The target is a DUF4878 domain-containing protein from Neisseriaceae, and the binder is a nanobody of 118 residues. Every structure and every outcome described here is computed, not measured, so experiments could well tell a different story. Residues are numbered sequentially along each chain as shown, not by an antibody scheme.

Target sequence: MKKWICLLPLVSLLTACGGEPSNSDIKGALAKTLAAQMNIYSTADQMTGGDTNLSEIAEKIQSNLSVSKAGSCVKADTEGKRFECPISYEIGEYEINGMKVPANTGSTTIVLVRTDSGWAAY
Starting nanobody: QVKLEESGGGLVQAGGSLRLSCAASGSINIRLIFGWFRQAPGKEREFVADINWFFGFTYYADSVKGRFTIYRDNYKNTVYLQMNSLKPEDTAVYYCNARDVATGENYWGQGTQVTVSS

Predicted complex (target, then binder):
Amino acid sequence: MKKWICLLPLVSLLTACGGEPSNSDIKGALAKTLAAQMNIYSTADQMTGGDTNLSEIAEKIQSNLSVSKAGSCVKADTEGKRFECPISYEIGEYEINGMKVPANTGSTTIVLVRTDSGWAAY
Amino acid sequence: QVKLEESGGGLVQAGGSLRLSCAASGSINIRLIFGWFRQAPGKEREFVADINWFFGFTYYADSVKGRFTIYRDNYKNTVYLQMNSLKPEDTAVYYCNARDVATGENYWGQGTQVTVSS
């Protein structure tokens, strides 16, 4: 059985391994999406009287998030910057302000786009 | 395009419980926030609760905190509203909503009637 472990020099790992995002890249992109969404909630919270601890919620989600590819990503452009990635994920149980948030699991397909600042998830 | 279909409404006595379901289809993505709004006769539509589709965090109107719980099942693309300790003032048409937080685009269901008798 052939392994897709790259034995090439470090500088060419991304190009030699097909260029698709890694599990670490996907988790990082999701963390950026979470931060953006919390910024939008911060605006809404201000309008509704504002007692939600959004930074603590974001930290809890991020530290309890596990994500992995559920199969190979599919290249979605000719330049190799856009990939459709099937993922499995879990956000483990956490507690915020004395309230338990139950664990949640799922699978979905997300879009990863390579940008100058790293991967973005859509 | 996201399509939303509510179910689970009905008539219930005060103090009772109902669970609403909102089945979603179409282009579901990680930027969506799903929620419930309600509108009683002669009143403006008001926010009830929402949940971030992917990350699962929730927000509730003060009038329903501790009585209502929103949750989702990402495998079924369905959002639920568990309504406990119902009061006559909870009587309304309940609408499921999905909002793309990046574009501000909203998608609405057709509504389901909840009637709480005293």
């Amino acid at each position: 059985m052939k392994k897709w472990i790259c034995l090439l020099p470090l500088v060419s790992l991304l190009t030699a391994c097909g260029g698709e995002p890694s599990n670490s890249d996907i988790k990082g992109a999701l963390a950026k999406t979470l931060a953006a969404q919390m910024n939008i909630y911060s605006t809404a919270d201000q309008m509704t009287g504002g007692d939600t601890n959004l930074s603590e919620i974001a930290e809890k989600i991020q530290s309890n998030l596990s994500v992995s590819k559920a199969g190979s990503c599919v290249k979605a452009d000719t330049e190799g910057k856009r990939f459709e990635c099937p993922i499995s994920y879990e956000i483990g149980e956490y507690e915020i302000n004395g309230m338990k948030v139950p664990a949640n699991t799922g699978s979905t397909t997300i879009v990863l786009v390579r940008t100058d600042s790293g991967w973005a998830a859509y | 395009q996201v399509k939303l279909e509510e179910s689970g409404g009905g008539l219930v006595q005060a103090g009772g419980s109902l669970r609403l379901s909102c089945a979603a289809s179409g282009s579901i993505n990680i930027r969506l926030i799903f929620g419930w709004f309600r509108q009683a006769p002669g009143k403006e539509r008001e926010f009830v609760a929402d949940i971030n589709w992917f990350f699962g965090f929730t927000y509730y109107a003060d009038s329903v905190k501790g009585r209502f719980t929103i949750y989702r099942d990402n495998y079924k693309n369905t959002v639920y509203l568990q309504m406990n300790s119902l009061k006559p003032e909870d009587t309304a048409v309940y609408y499921c909503n999905a909002r793309d937080v990046a574009t501000g685009e909203n998608y609405w269901g057709q509504g389901t009637q909840v009637t709480v008798s005293s």

In the modelled complex, the starting design leans mainly on its second loop, CDR2. There, Phe55 packs against the target's Leu30, Thr33, Leu34, Gln37 and Ile61, while Phe57 covers Leu34, Met38, Tyr41, Ile57 and Ile61, all of them helical residues. Phe54 touches helical Leu30 and reaches Ile87 and Tyr89 on the target's strands. Three polar CDR2 residues join in: Asp50 hydrogen-bonds to Tyr41 and packs on it, Asn52 hydrogen-bonds to Gln37, and Tyr59 packs on Tyr41 and Thr48.

CDR1 adds Ile30, which packs on Thr33, Ala121 and Tyr122 and bonds to Gln37 through its backbone, and Ile33, which rests on Tyr41. CDR3 supplies Val101, against Gln37 and Ile40. Framework residues Arg72, Asn74 and Tyr75 make further contacts at the edge. Each candidate below is built on the template, meaning the best design so far, and is compared with it.

F55E in CDR2 and V101T in CDR3 together make predicted binding much weaker. In the template, Phe55 packs on Leu30, Thr33, Leu34, Gln37 and Ile61 of the target, and Val101 on Gln37 and Ile40. The model can't place this candidate reliably, so its new contacts can't be read. Glu55 probably brings unwelcome charge to a largely nonpolar patch, though the pair can't be untangled. The template stays as it is.

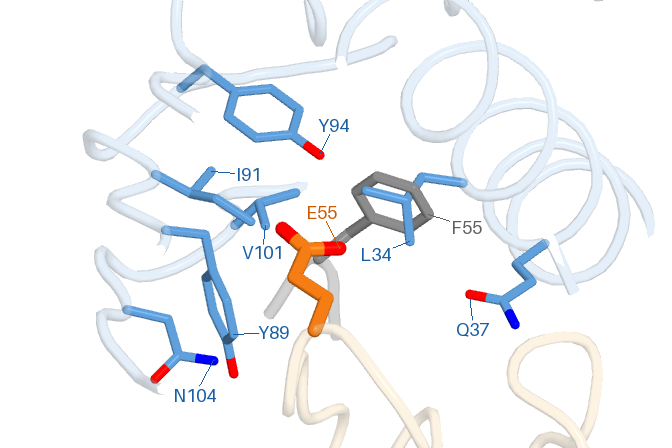
Close-up of F55E, with the old side chain in gray, the new one in orange and target residues including Leu34, Gln37, Tyr89 and Asn104 in blue. These views use one predicted model apiece and draw its polar contacts as dashes; only those that persist from model to model count as bonds in the text.

Scoring D50F with F55L, both in CDR2, suggests far poorer binding to the target. Asp50 gives the template a hydrogen bond to the target's Tyr41, which a phenylalanine side chain can't make, and Leu55 is smaller than the Phe it replaces. Either loss could matter, but no dependable pose emerges to show which. The template is kept.

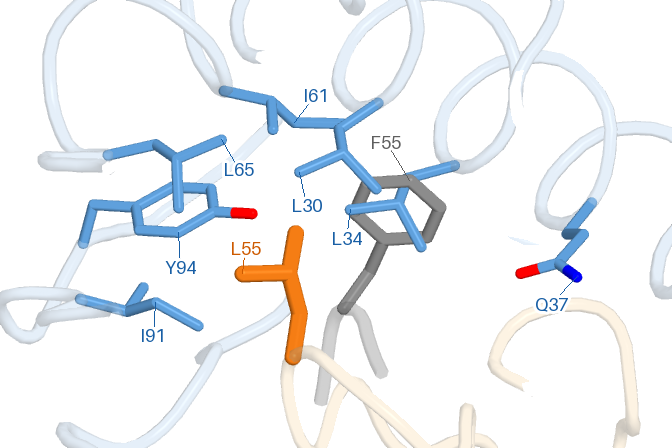
Close-up of F55L, with target residues Leu30, Leu34, Gln37 and Ile61 among those drawn.

Let's talk about F57V and Y59L, another CDR2 pair. It is predicted to hurt binding to the target, and badly. Phe57 packs on the target's Leu34, Met38, Tyr41, Ile57 and Ile61, and Tyr59 on Tyr41 and Thr48. Both replacements are greasy but smaller and not aromatic, so lost packing is a fair guess. Again the candidate's pose is too uncertain to check, and the template doesn't change.

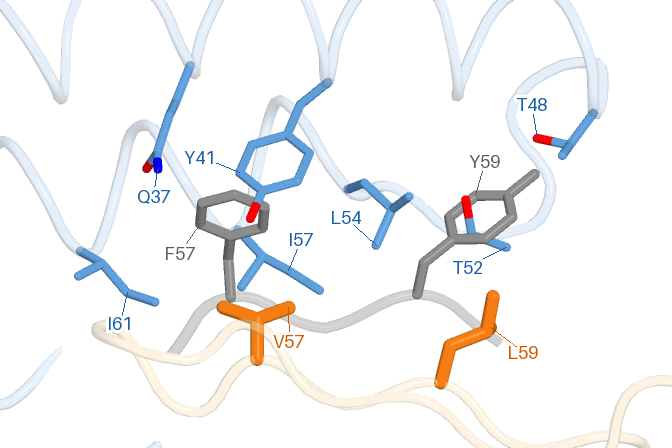
Close-up of F57V and Y59L, with target residues Tyr41, Thr48, Ile57 and Ile61 among those drawn.

I33V, a single substitution in CDR1, makes predicted binding no different, or nearly so. Ile33 packs on the target's Tyr41, whereas the slightly smaller Val33 only grazes it. That contact seems to carry little weight here. With nothing gained, the template keeps its Ile33.

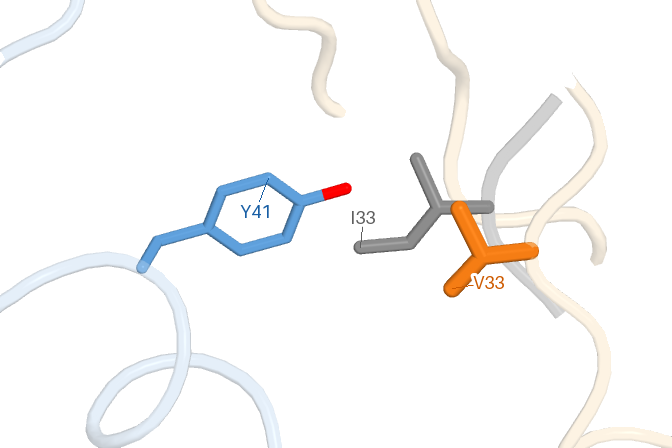
Close-up of I33V beside target residue Tyr41.

Scoring F54I, in CDR2, suggests poorer binding to the target. Phe54 packs on the target's Leu30, Ile87 and Tyr89. Ile54 is also hydrophobic, but it lacks the aromatic ring, which may be what this spot misses. The candidate's own contacts can't be trusted, and Phe54 remains in the template.

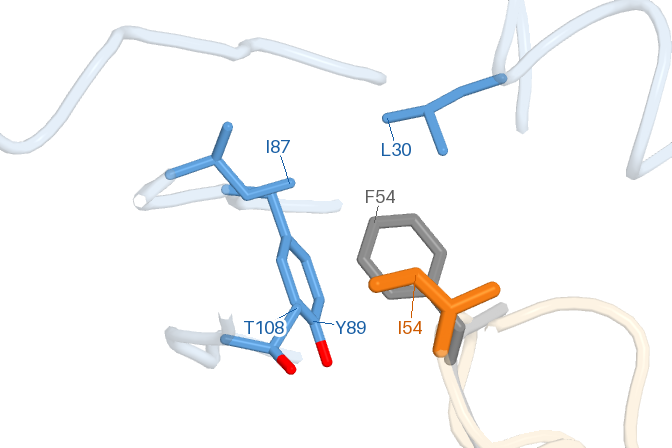
Close-up of F54I, with target residues Leu30, Ile87, Tyr89 and Thr108 drawn.

Let's talk about R31Q, in CDR1. It is predicted to help binding to the target. Arg31 does little in the template, just skimming Gln37 and Tyr122. The Gln31 side chain hydrogen-bonds to the backbone of the target's Ala121 and packs on Tyr122, while Tyr59 gives up its packing on Thr48. A shorter, neutral polar side chain may simply suit this spot better than a long charged one. R31Q is carried forward, so the template now has Gln31.

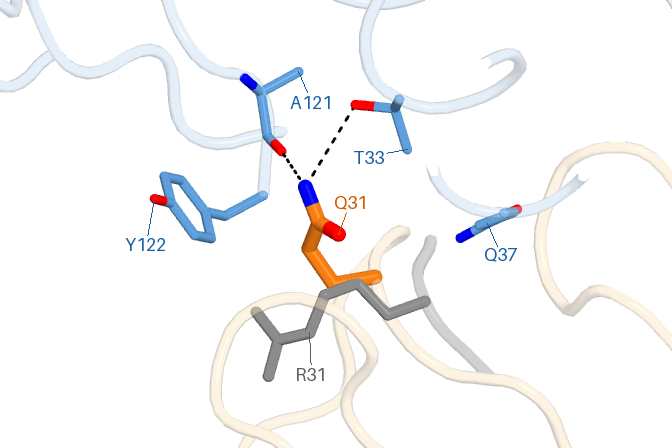
Close-up of R31Q, with target residues Thr33, Gln37, Ala121 and Tyr122 drawn.

F55K and Y59D, both in CDR2, make predicted binding weaker. Phe55 packs on Leu30, Thr33, Leu34 and Gln37 in the new template, but Lys55 holds no lasting contact with the target. Tyr59 packs on Tyr41 and Asp45 and hydrogen-bonds to Asp45; Asp59 keeps only Tyr41, perhaps because two acids repel. The whole pose shifts, and Asp50 loses its hydrogen bond to Tyr41, while Ile33 and Phe54 pick up a few new contacts. The blame can't be divided between the two substitutions, and neither is kept.

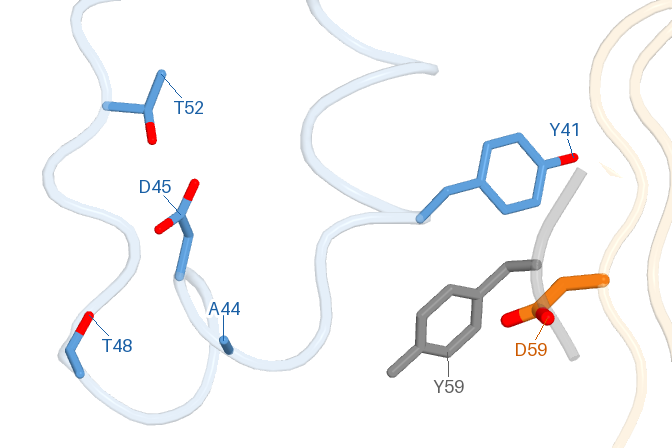
Close-up of Y59D, with target residues Tyr41, Ala44, Asp45, Thr48 and Thr52 drawn.

Scoring N52S with Y59M, again in CDR2, suggests much better binding to the target. Asn52 only brushes Gln37 and Tyr41 in this template, whereas Ser52 hydrogen-bonds to Gln37. Met59 gives up Tyr59's contacts with Asp45, including the hydrogen bond, but packs on Tyr41, Thr52 and Leu54. Nearby, the backbone of Gln31 gains a hydrogen bond to Gln37, and Ile33 and Phe57 now pack on that same target residue. Asn74 loses its hydrogen bond to Tyr89. The denser contact around Gln37 may explain the gain, but the two substitutions can't be credited separately. Both join the template.

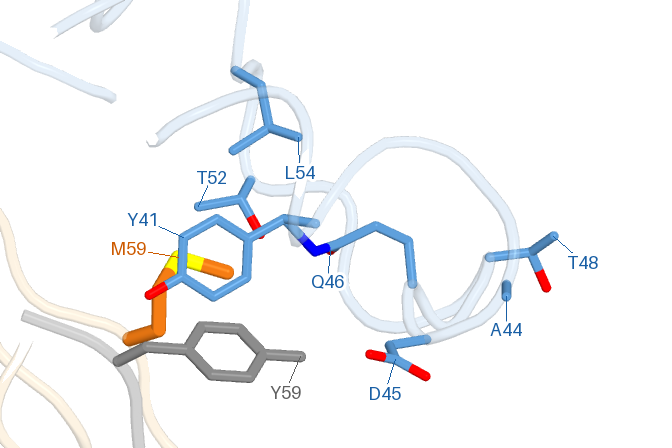
Close-up of Y59M, with target residues Tyr41, Asp45, Thr52 and Leu54 among those drawn.

Let's talk about D50E, in CDR2. It is predicted to hurt binding to the target. Asp50 both packs on Tyr41 and hydrogen-bonds to it; Glu50 still packs there but loses the bond. The acid is preserved, so its extra length is the likely problem. Gln31's backbone bond to Gln37 and Met59's packing on Leu54 disappear too. Asp50 stays in the template.

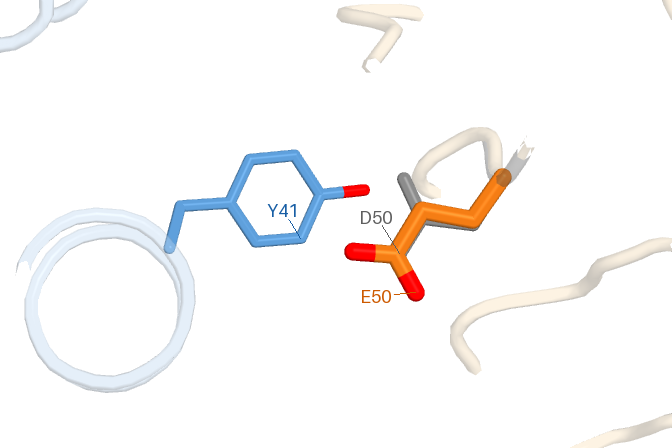
Close-up of D50E beside target residue Tyr41.

I30N and L32Q, two CDR1 substitutions, make predicted binding far weaker. Ile30 packs on the target's Ala121 and Tyr122 and bonds to Gln37 through its backbone, while Leu32 hardly meets the target at all. Polar Asn30 is probably a poor match for Ile30's greasy contacts, but L32Q comes with it and the pose is unreliable. The template carries on unaltered.

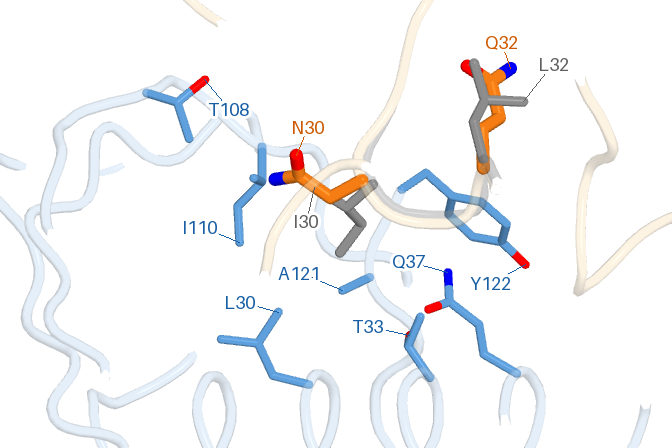
Close-up of I30N and L32Q laid onto the earlier design's pose, with target residues Gln37, Ile110, Ala121 and Tyr122 among those drawn.

Scoring Q31F, in CDR1, suggests far poorer binding to the target. Gln31's side chain hydrogen-bonds to Thr33 and to the backbone of Ala121, and it packs on Tyr122. Phe31 touches more of the target, packing on Leu30, Thr33, Ile110, Ala121 and Tyr122, and keeps the backbone bond to Gln37. What it can't replace are the side chain's hydrogen bonds, and their loss probably outweighs the extra packing. Ile30, Ile33 and Phe54 each lose a contact as well. The template holds on to Gln31.

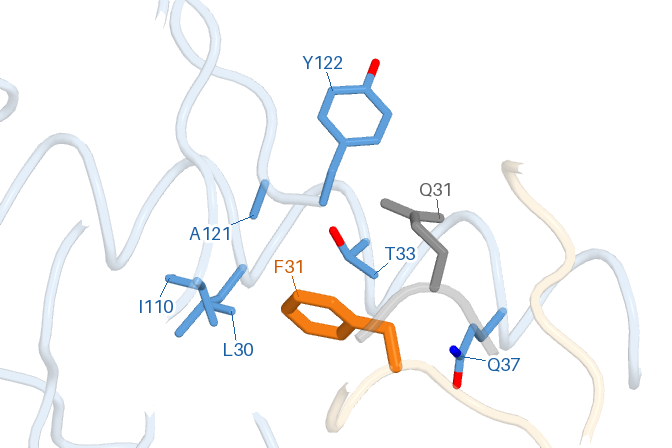
Close-up of Q31F, with target residues Leu30, Thr33, Ile110, Ala121 and Tyr122 among those drawn.

Let's talk about S52I, in CDR2. It is predicted to hurt binding to the target, by a large margin. Ser52 hydrogen-bonds to Gln37; Ile52 has no polar group in its side chain to do so and merely skims Ile61. The pose moves, costing Phe57 its contacts with Leu34 and Gln37 and Met59 its contact with Thr52. A bulkier, nonpolar residue seems wrong for this place, and Ser52 is retained.

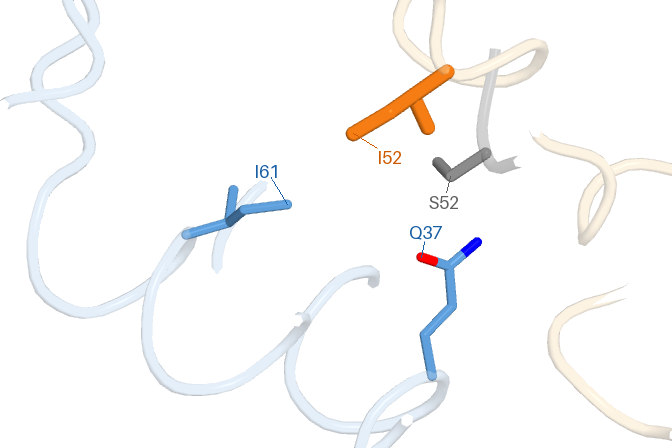
Close-up of S52I, with target residues Gln37 and Ile61 drawn.

F57K, alone in CDR2, makes predicted binding far weaker. Phe57 packs on the target's Leu34, Gln37, Met38, Tyr41 and Ile61. A charged lysine among mostly greasy neighbors is a likely cause, although the model offers no pose firm enough to show where Lys57 goes. Phe57 stays.

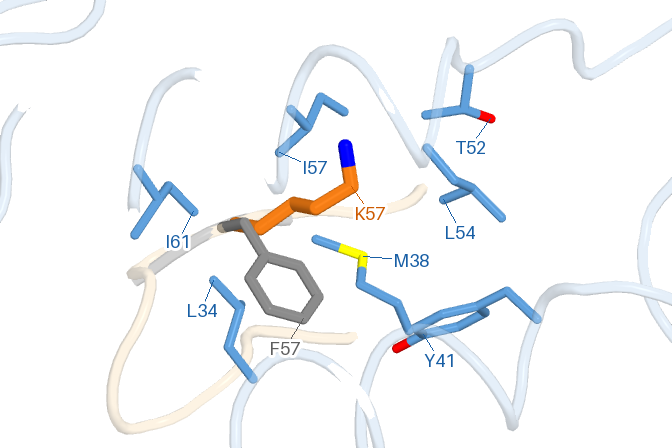
Close-up of F57K laid onto the earlier design's pose, with target residues Leu34, Met38, Tyr41 and Ile61 among those drawn.

Scoring I30H with Q31N, neighbors in CDR1, suggests far poorer binding to the target. Ile30 contributes packing on Ala121 and Tyr122, and Gln31 its hydrogen bonds to Thr33 and Ala121. His30 is more polar than isoleucine, and Asn31 is shorter than glutamine, so either could cost contacts. Without a settled pose or the single substitutions, the cause stays open. The template is untouched.

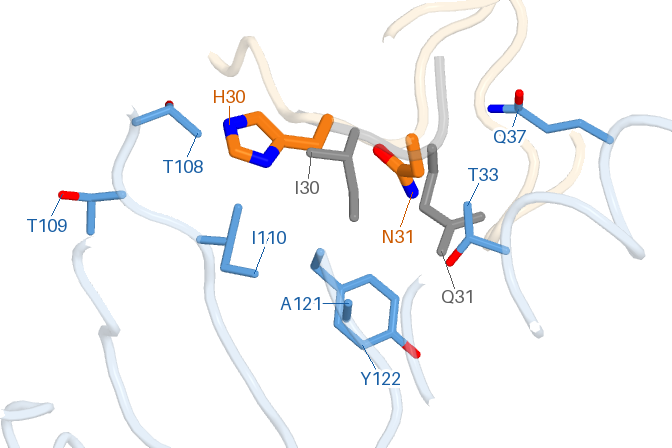
Close-up of I30H and Q31N laid onto the earlier design's pose, with target residues Thr33, Gln37, Ala121 and Tyr122 among those drawn.

Let's talk about F54L, in CDR2. It is predicted to hurt binding to the target, and heavily. Leu54 still packs on Leu30 and Tyr89 but no longer reaches Ile87, which Phe54 does. Gln31's backbone bond to Gln37 and Met59's contact with Leu54 of the target are also gone. The smaller, non-aromatic side chain probably fills this spot less well, so Phe54 stays in the template.

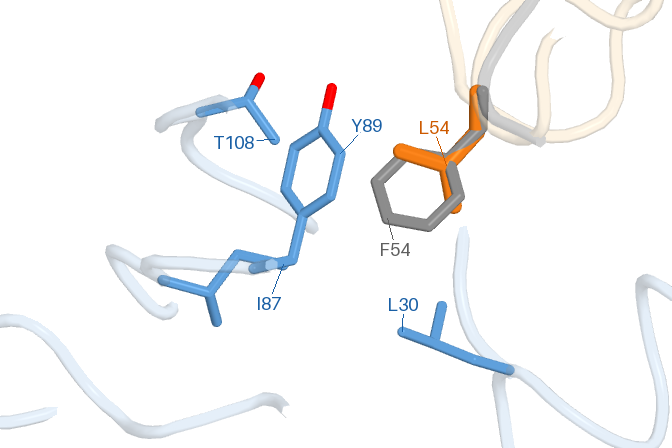
Close-up of F54L, with target residues Leu30, Ile87, Tyr89 and Thr108 drawn.

F55M and F57M, together in CDR2, make predicted binding far weaker. Phe55 touches five target residues, and Met55 only Leu34. Met57 keeps Met38 and Tyr41, adding a backbone bond to Tyr41, but loses Leu34, Gln37 and Ile61. Ser52 also drops its hydrogen bond to Gln37. Methionine is greasy but not aromatic, which may be why it falls short, though the pair hides each one's share. The template keeps both phenylalanines.

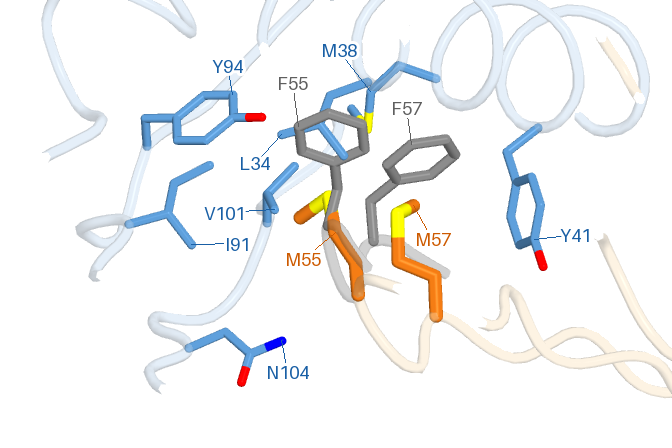
Close-up of F55M and F57M, with target residues Leu34, Met38, Tyr41 and Asn104 among those drawn.

Scoring M59Y in CDR2 with V101G in CDR3 suggests better binding to the target. Met59 packs on Tyr41, Thr52 and Leu54; Tyr59 keeps all three, adds Asp45 and hydrogen-bonds to that residue's backbone. Val101 packs on Ala36, Gln37 and Ile40, and Gly101 holds none of them steadily. The added polar contact at position 59 is a plausible source of the gain, but V101G's effect is not isolated. Both substitutions enter the template.

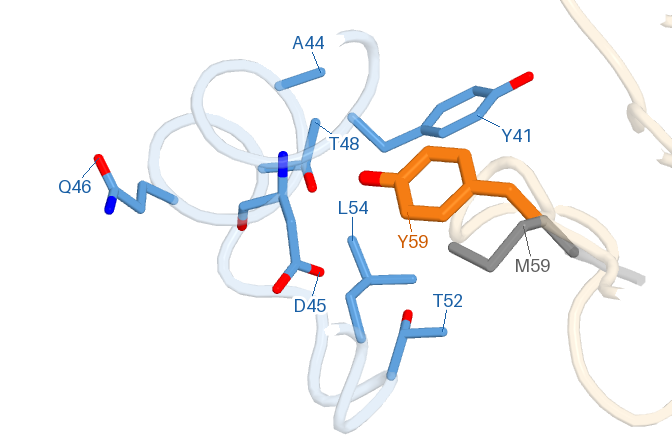
Close-up of M59Y, with target residues Tyr41, Asp45, Thr52 and Leu54 among those drawn.

Let's talk about I30P in CDR1 and F57L in CDR2. The pair is predicted to hurt binding to the target, by a large margin. Pro30 keeps the backbone bond to Gln37 and packs on Leu30, Ile110 and Tyr122, but loses Ala121. Leu57 keeps Tyr41 and Ile61 while losing Leu34, Gln37 and Met38. Gln31 and Ser52 also lose hydrogen bonds to Gln37. Leucine's smaller size may account for some of this, but the shares can't be separated. The template stands.

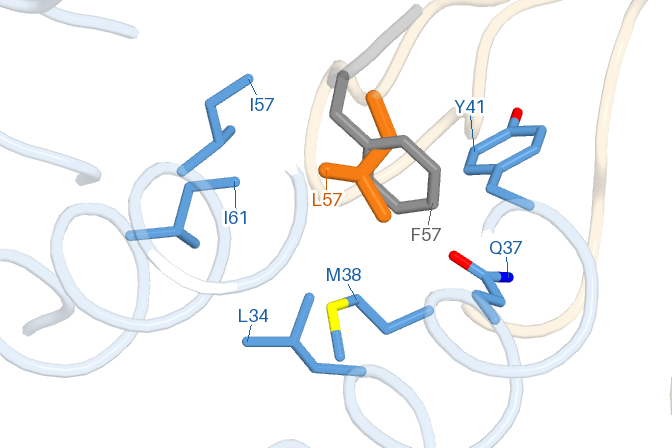
Close-up of F57L, with target residues Leu34, Gln37, Met38, Tyr41 and Ile61 among those drawn.

The best design overall is therefore the template that took up M59Y and V101G. It differs from the start by R31Q, N52S and V101G, since position 59 went from Tyr to Met and back, and it is predicted to bind far better than the start.

Final nanobody: QVKLEESGGGLVQAGGSLRLSCAASGSINIQLIFGWFRQAPGKEREFVADISWFFGFTYYADSVKGRFTIYRDNYKNTVYLQMNSLKPEDTAVYYCNARDGATGENYWGQGTQVTVSS

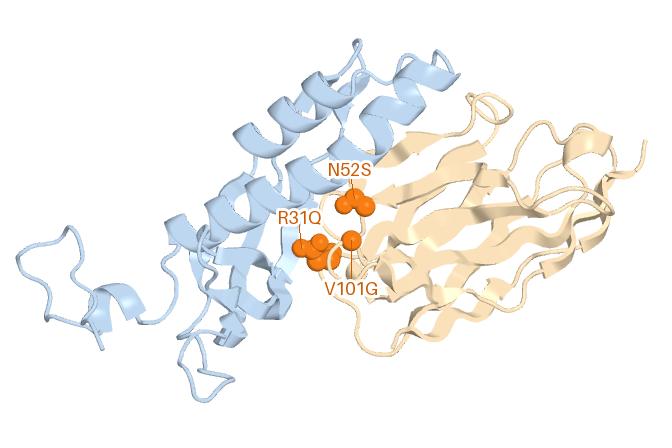
The whole final complex, with the target in pale blue, the binder in pale orange and the side chains that differ from the start as orange spheres.

What the predictions favor on this target is a greasy, aromatic CDR2 framed by a few well-placed polar groups. Phe54 is the clearest case, since both Ile and Leu fail there as single substitutions. Phe57 should also stay: Lys fails alone, and Val, Met and Leu fail in pairs. Phe55 looks equally important, but every replacement tried, whether charged or greasy, came with a partner, so that lesson is softer.

The polar positions look exacting. Asp50 suits Tyr41, and even Glu is predicted to be worse. At 52, a small serine that can hydrogen-bond to Gln37 is favored, while Ile is strongly disfavored. At 31, Gln beats both Arg and Phe, pointing to a neutral side chain that can hydrogen-bond to Thr33 and the backbone of Ala121; Asn was tried only alongside I30H.

Position 30 seems to want Ile, though Asn, His and Pro were never tested alone. Position 33 tolerates Val, at least in the starting design. Position 59 accepts Tyr or Met in the improved designs, with Tyr present in the best one, while Leu and Asp appear only in losing pairs. At 101, Gly is compatible with the best design, so Val's contacts there don't seem essential. Above all, the predictions advise against placing charge among the CDR2 phenylalanines, trimming those rings, or trading the hydrogen bonds around Gln37, Tyr41 and Ala121 for extra greasy surface.